# Nanobody replacements against Deinococcus Holliday junction resolvase

The target is Holliday junction resolvase from Deinococcus: MSLPSKKKPVNSRNKGASAERELANVLTSLGFEASRGQQKKGRADSPDVICEALSGFHIEAKFYKACKMHSPATLAEWDAQAIRDAAGLRVPLVVHRWNGQRVWWVRVLLPGRRPVWLTLTDFLADLDVWRGA

The starting nanobody, numbered sequentially along its chain, is: EVQLVESGGGLVQPGGSLTLSCAASGFTGIPDFMAWYRQAPGKKRELVAGIFDNGSTIYMDSVKGRFTISRDNAKNSVYLQMNSLRAEDTAVYYCAAVLLLSSGVSQYWGQGTLVTVSS

This is the structural model for those sequences.
């Protein structure tokens, strides 16, 4: 009997560069000129969503087959990645969408506060609040 | 066929006011986002103000307190009230509408209306 392979379930796989590209296109269409950064580095250099108007935030884009907003294990992994990549210099954001859903959701990770979810449009409409937090 | 038709541009003195209007037709619902952009000679087109289908608004910093965007979903129209106009507001103003679809983003533009602020 061969030793079983440990592989992530298909639904836990991020769509990678497609996620960053899709989010950049949405941001740009809403007047927040954005692009996908360079990919093809080690884990610490995952591609960024580059958006000058959001330069105080680090964006971790997560586009999955299913909604993960109610998956504590997935959120713990995403939060840790976003916090690590924000490097204490930016406010970490997890920005999530799933198949069949046209709305991006933003999870704001302020130090010492519970994470909160907003739609992307609500986040952008109140951006001054989040910059001052 | 989707059409966006702007009106209300013109020549105005500094400190004056104008109202821009944009009539949208051909949509099967209301757009997720409607906005006014402007482009001055030699500059990139920039967002001036936007309004989402839930009524939330965004403004560029230099127009906050002077410009007001509003939306009439019954007429499928968007308006920009511009008060306290300055020479730097001189530009071609474009109406835009955005549909956020599961398949991607569709964006539509009007042909623009000129606003000139000059003594």
């Amino acid at each position: 009997m061969s030793l079983p392979s440990k592989k992530k379930p298909v639904n836990s796989r991020n769509k990678g560069a497609s996620a960053e590209r899709e989010l950049a296109n949405v941001l740009t269409s809403l007047g927040f000129e954005a692009s996908r950064g360079q990919q093809k580095k080690g884990r610490a250099d995952s591609p960024d969503v580059i958006c000058e108007a959001l330069s105080g935030f680090h964006i971790e884009a997560k586009f999955y087959k299913a909604c993960k907003m109610h998956s504590p294990a997935t959120l713990a992994e995403w939060d840790a990645q976003a916090i690590r990549d924000a490097a204490g210099l930016r406010v970490p954001l997890v920005v999530h969408r799933w198949n069949g859903q046209r709305v991006w959701w933003v999870r704001v990770l302020l130090p010492g506060r519970r994470p909160v979810w907003l739609t992307l449009t609500d986040f952008l409409a109140d951006l001054d609040v989040w910059r001052g937090a | 066929e989707v059409q966006l038709v702007e009106s209300g541009g013109g020549l105005v003195q500094p400190g004056g006011s104008l109202t821009l209007s944009c009539a949208a037709s051909g949509f099967t619902g209301i757009p997720d986002f409607m906005a006014w952009y402007r482009q001055a000679p030699g500059k990139k087109r920039e967002l001036v103000a936007g309004i989402f289908d839930n009524g939330s608004t965004i403004y560029m910093d230099s127009v906050k307190g002077r410009f007001t965007i509003s939306r009439d979903n019954a007429k499928n129209s968007v308006y920009l009230q511009m008060n306290s106009l300055r020479a730097e507001d001189t530009a071609v103003y474009y109406c835009a509408a955005v549909l956020l679809l599961s398949s991607g983003v569709s964006q539509y533009w009007g042909q623009g209306t000129l606003v000139t602020v000059s003594s």

All structures and outcomes here are computed predictions, untested by experiment.

## F33->Y

Q: Is the F33->Y candidate likely to gain or lose affinity relative to the starting design?

A: It is likely to gain affinity. In CDR1, F33 rests against target L30. Tyrosine keeps that contact and adds a hydrogen bond to the same residue's backbone, a plausible source of the gain. The binder also shifts, bringing its D61 near the like charge of target D128. This candidate becomes the reference, the best design so far.

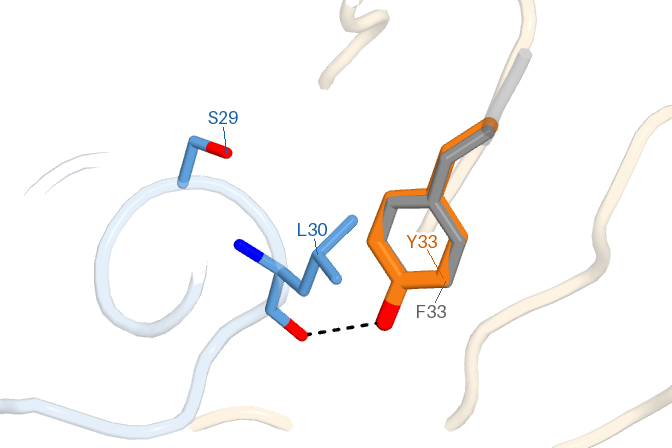
F33->Y beside target S29 and L30, with the old side chain gray, the new one orange and target residues blue. Here and below, any dashes link polar atoms that lie close in one sampled model; the text follows the consensus of the predictions, so the two can differ.

## I30->T

Q: Would the I30->T candidate bind less well than the reference?

A: No, it is predicted to bind about as well. Neither side chain at this CDR1 position holds a lasting contact with the target, which may explain the tolerance. Binder Q107 picks up packing against target S29 without evident benefit. The reference keeps I30.

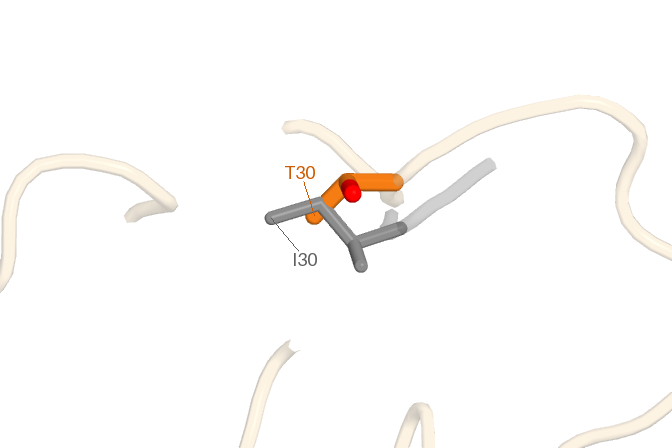
I30->T, with no target residue near enough to draw.

## V98->K/S102->R

Q: Might V98->K/S102->R make this a weaker binder?

A: Yes, a far weaker one in the prediction. In the reference's CDR3, V98 lies against target S29, and the S102 backbone hydrogen-bonds to target R97. The candidate cannot be placed reliably. Long, positive side chains may crowd the interface or repel target arginines, but neither replacement can be blamed alone. Both are dropped.

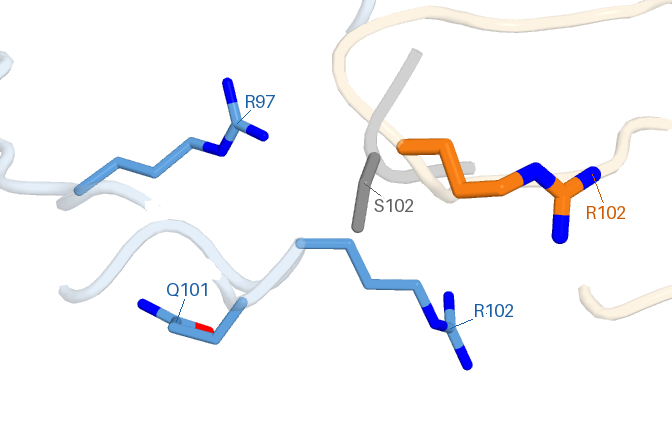
Binder S102->R, overlaid on the reference pose, near target R97, Q101 and R102.

## S56->I/I58->V

Q: Is the effect of S56->I/I58->V on affinity positive, negative or null?

A: The predicted effect is strongly negative. In CDR2, S56 grazes target D122 and A125, while I58 sits against target F32 and L124. The candidate has no dependable binding arrangement. A branched hydrophobe may fit poorly beside the aspartate, or valine may thin the packing; this pair cannot separate the two. The reference stands.

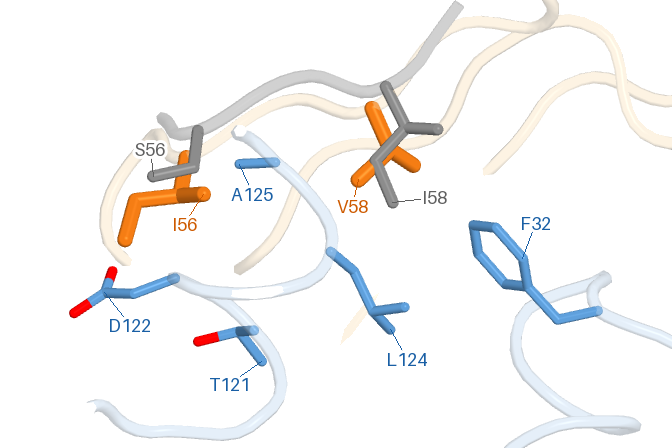
S56->I/I58->V among target F32, T121, D122, L124 and A125.

## L100->F

Q: Is the L100->F candidate likely to gain or lose affinity?

A: A gain is expected. In CDR3, L100 meets target L30 and makes a backbone hydrogen bond to target R102. Phenylalanine preserves both and also reaches target V103, suggesting that its ring fills this hydrophobic patch better. Binder Q107 gains packing against target S29 too. The new reference carries Y33 and F100.

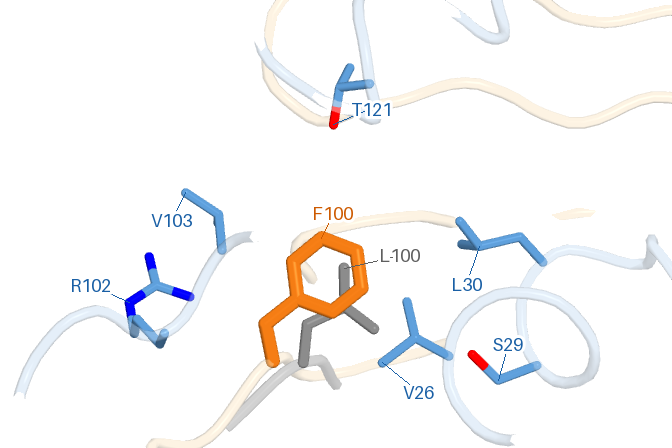
L100->F with target V26, S29, L30, R102, V103 and T121.

## F100->A

Q: Would the F100->A candidate bind less well than the reference?

A: Yes, it is predicted to bind far less well. The F100 ring spans target L30 and V103, and with alanine no convincing complex emerges. A methyl group is probably too small to cover that surface. F100 stays.

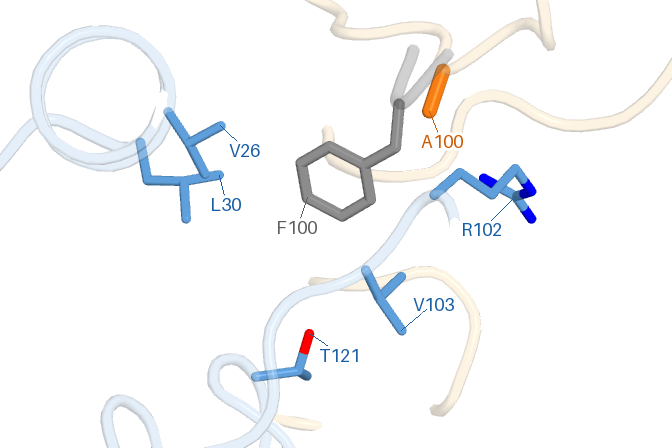
F100->A, overlaid on the reference pose, near target L30, R102 and V103.

## Y33->F/F52->Q

Q: Does Y33->F/F52->Q make the nanobody a weaker binder?

A: Yes, modelled binding is much weaker. Y33 and the CDR2 residue F52 both press against target L30, with Y33 bonding to its backbone and F52 also meeting target T121. The candidate's placement is uncertain. The missing hydroxyl undoes an earlier gain, and trading a ring for a polar amide may add to the cost, though their shares are unknown. Neither is kept.

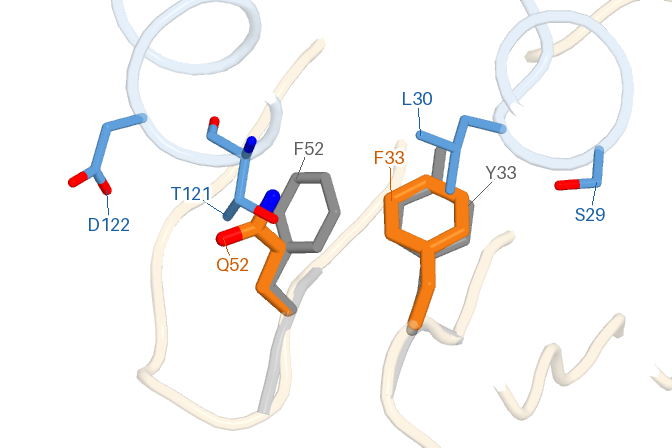
Y33->F/F52->Q, overlaid on the reference pose, near target S29, L30, T121 and D122.

## F100->L/L101->D

Q: Is the effect of F100->L/L101->D positive, negative or null?

A: Negative, with a large loss of predicted affinity. F100 covers target L30 and V103, and its CDR3 neighbor L101 only brushes target R97 and R102. Aspartate could in principle pair with those arginines, yet no reliable pose results. Losing the ring probably contributes, and the new charge may be costly to shield from water. The reference is unchanged.

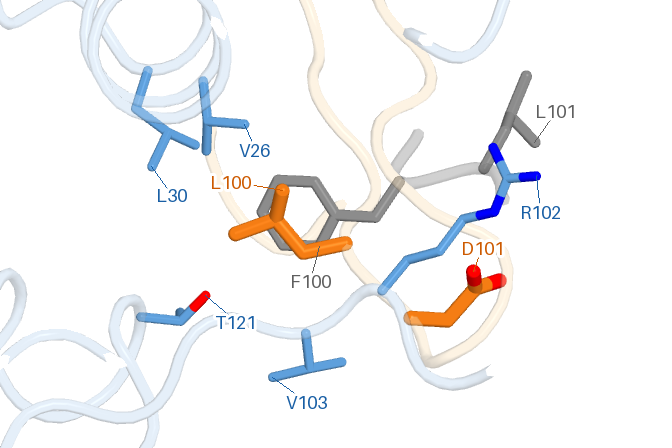
F100->L/L101->D with target V26, L30, R102, V103 and T121.

## F100->Y

Q: Is the F100->Y candidate likely to gain or lose affinity?

A: It is expected to lose a great deal. Tyrosine hydrogen-bonds to target S29 and leans on target R102, but gives up the packing with target L30 and V103. The backbone bonds from binder positions 100 and 102 to target R102 and R97 also disappear. Accommodating the hydroxyl seems to unseat the loop. F100 remains.

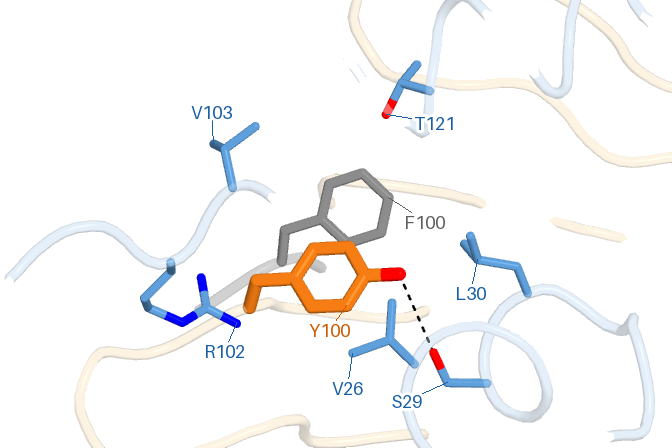
F100->Y with target S29, L30, R102 and V103.

## S56->R/S102->T

Q: Would the S56->R/S102->T candidate bind less well than the reference?

A: No, it is predicted to bind better. Where S56 hardly reaches the target, R56 forms salt bridges with target D122 and D126 and lies along target A125. A long, positive side chain appears well suited to this acidic helix. T102 retains the backbone bond to target R97 and adds packing against target G100. Either replacement or both may be responsible, and both join the reference.

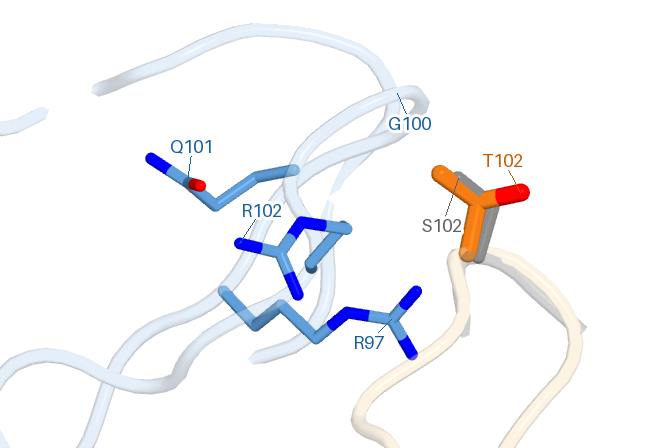
Binder S102->T beside target R97, G100, Q101 and R102.

## V105->Y

Q: Might V105->Y make this a weaker binder?

A: Yes, computed binding is far weaker. In CDR3, V105 nestles against target V26 and S29, whereas tyrosine meets target N25 and S29. Binder Q107 loses its hold on target S29, and binder T102 leaves target G100. The ring may be too bulky for the loop to sit closely, and a new salt bridge from binder D61 to target R131 does not compensate. V105 stays.

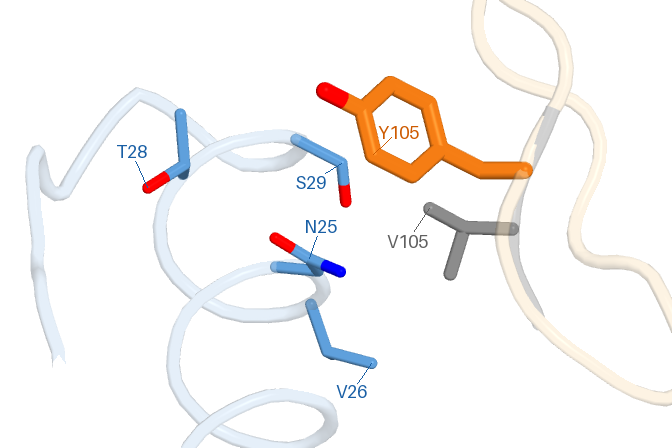
V105->Y beside target N25, V26, T28 and S29.

## N54->S

Q: Is the effect of N54->S on affinity positive, negative or null?

A: The predicted effect is roughly null. In the reference's CDR2, N54 only skims target D122, and serine makes no persistent contact. Although the pose shifts, there seems to be little to lose here. The reference retains N54.

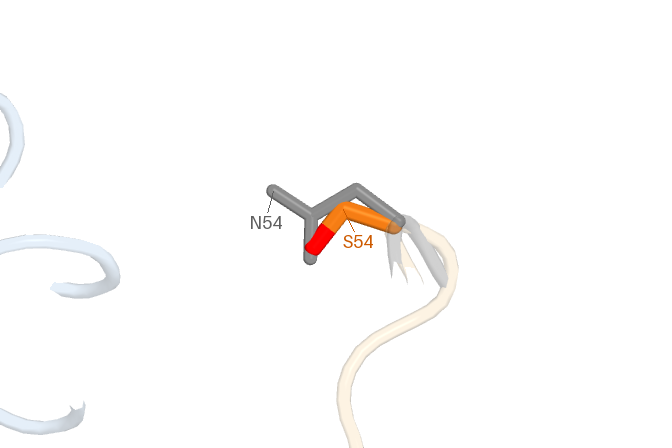
N54->S, with the old binder overlaid on the new pose and no target residue near enough to draw.

## Q107->L

Q: Is the Q107->L candidate likely to gain or lose affinity?

A: Likely neither; predicted affinity holds. In CDR3, Q107 rests on target S29 and hydrogen-bonds to its backbone. Leucine cannot make that side-chain bond and scarcely reaches the serine, so these contacts appear dispensable. The reference stands.

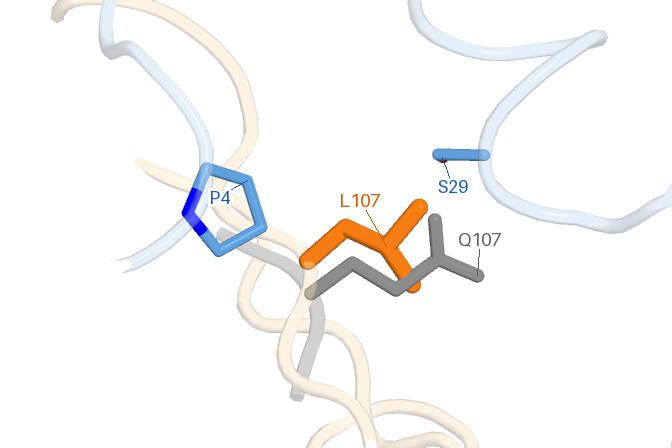
Q107->L near target P4 and S29.

## I58->T/G104->L

Q: Would the I58->T/G104->L candidate bind less well than the reference?

A: Yes, it is expected to bind much less well. I58 contacts target F32 and L124, while G104 in CDR3 just grazes target E22. No trustworthy arrangement is found for the candidate. Threonine may be too polar for the hydrophobic patch, or leucine may strain a loop that relies on glycine's flexibility. Both are discarded.

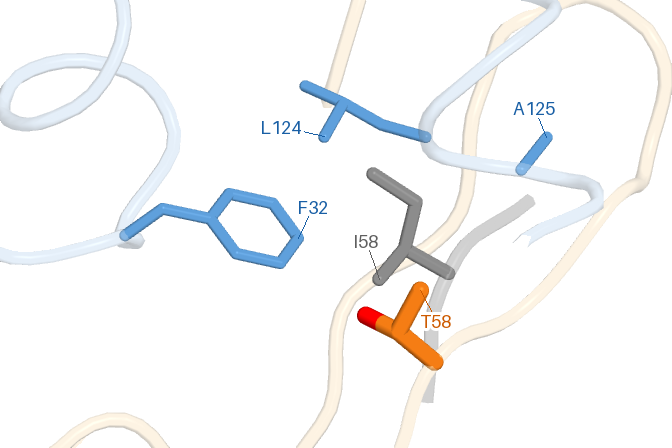
I58->T beside target F32, L124 and A125.

## F52->W

Q: Does F52->W make the nanobody a weaker binder?

A: Not weaker, just about equivalent in the prediction. Tryptophan keeps phenylalanine's contacts with target L30 and T121, hydrogen-bonds to the latter and reaches target L124. Binder R56 and F100 gain packing with target T121 and V26, respectively, but binder I58 loses target L124. The added contacts bring no clear advantage, perhaps because the larger ring partly takes over a neighbor's role. F52 stays.

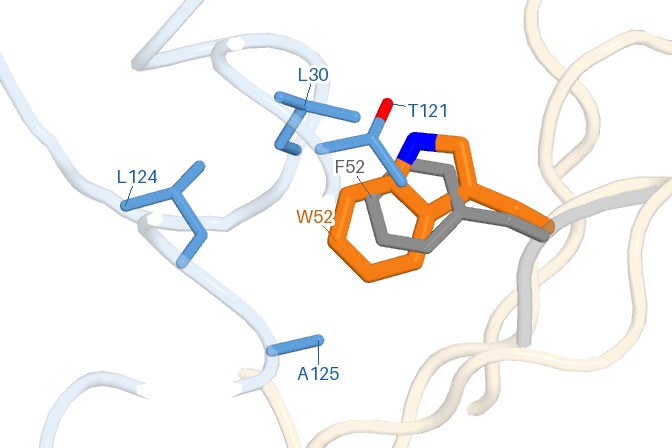
F52->W with target L30, T121, L124 and A125.

## F100->D

Q: Is the effect of F100->D on affinity positive, negative or null?

A: The computed effect is negative. Aspartate trades the ring's packing and the backbone bond for a salt bridge with target R102. The pose moves, binder T102 loses target R97 and G100, and binder L101 settles against target L30. The new contacts may cushion the loss of the ring without making up for it. F100 is retained.

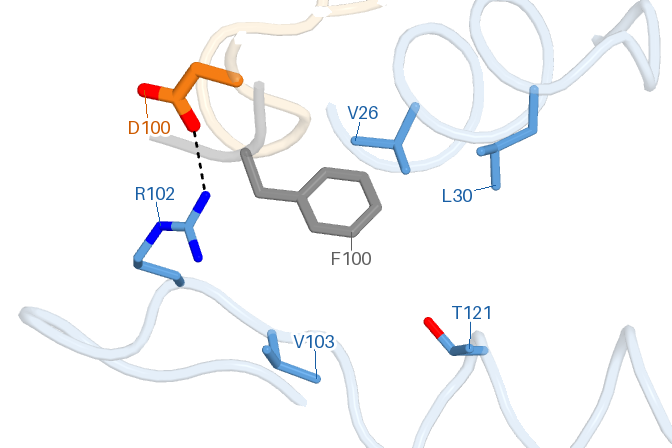
F100->D with target V26, L30, R102, V103 and T121.

## N54->D/R56->N

Q: Is the N54->D/R56->N candidate likely to gain or lose affinity?

A: A large loss is predicted. N54 lies at the edge of target D122, and R56 pairs with target D122 and D126. The candidate finds no well-defined pose. Adding a negative charge while removing a positive one probably sets CDR2 against the acidic helix, though the two effects are not separated. Neither replacement is kept.

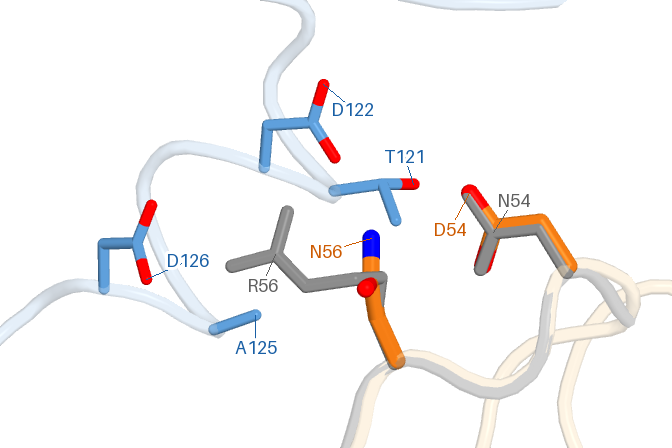
N54->D/R56->N, overlaid on the reference pose, near target T121, D122, A125 and D126.

## I58->V

Q: Would the I58->V candidate bind less well than the reference?

A: No, modelled binding is about the same. Valine is smaller but still hydrophobic, and it keeps isoleucine's contacts with target F32 and L124. This makes S56->I the likelier cause of the loss with S56->I/I58->V, although the reference has since changed. I58 stays.

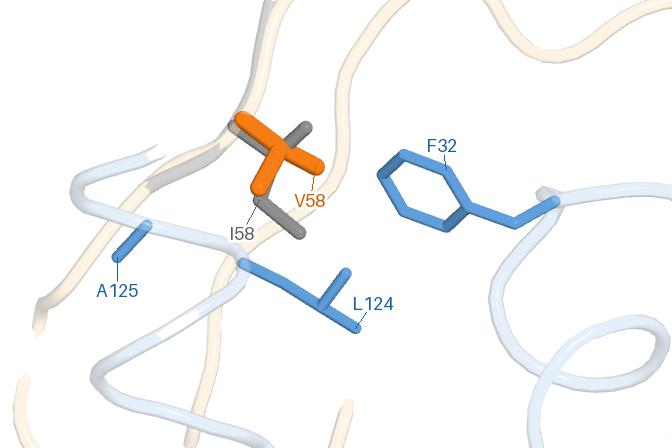
I58->V beside target F32, L124 and A125.

## F33->Y/S56->R/L100->F/S102->T

The best design overall carries these four replacements. It is predicted to bind far better than the start, with a confidently modelled interface.

Its sequence is: EVQLVESGGGLVQPGGSLTLSCAASGFTGIPDYMAWYRQAPGKKRELVAGIFDNGRTIYMDSVKGRFTISRDNAKNSVYLQMNSLRAEDTAVYYCAAVLFLTSGVSQYWGQGTLVTVSS

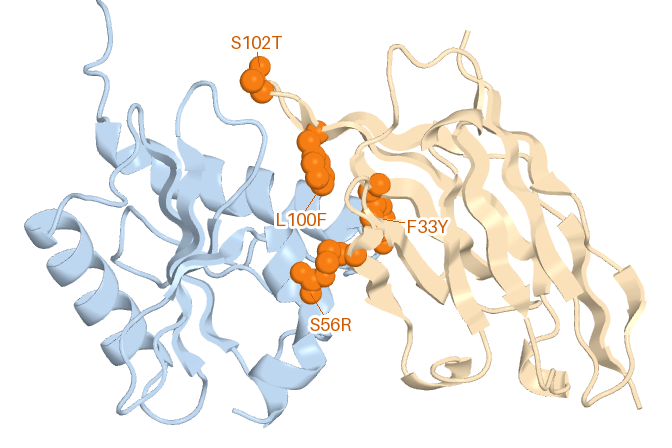
The whole final complex, with the target pale blue, the binder pale orange and the side chains that differ from the start as orange spheres.

The predictions favor aromatic side chains around target L30: tyrosine at binder position 33 to bond with the backbone, phenylalanine or tryptophan at 52, and phenylalanine at 100 to reach target V103. Around these, they favor compact hydrophobes, with isoleucine or valine at 58 and valine at 105. Binder R56, facing target D122 and D126, and binder T102, beside target R97 and G100, are favored as a pair. The salt bridges from binder D32 and K64 to target R102 and D128 persist, but their value is untested. Binder positions 30, 54 and 107 each tolerate the one replacement tried.

The predictions disfavor a small, acidic or hydroxyl-bearing side chain at binder position 100 and a bulky ring at 105. Less certainly, since the evidence comes from paired replacements, they also disfavor polar residues at 52 and 58, a more negative CDR2, and added bulk or charge at 98, 101, 102 and 104.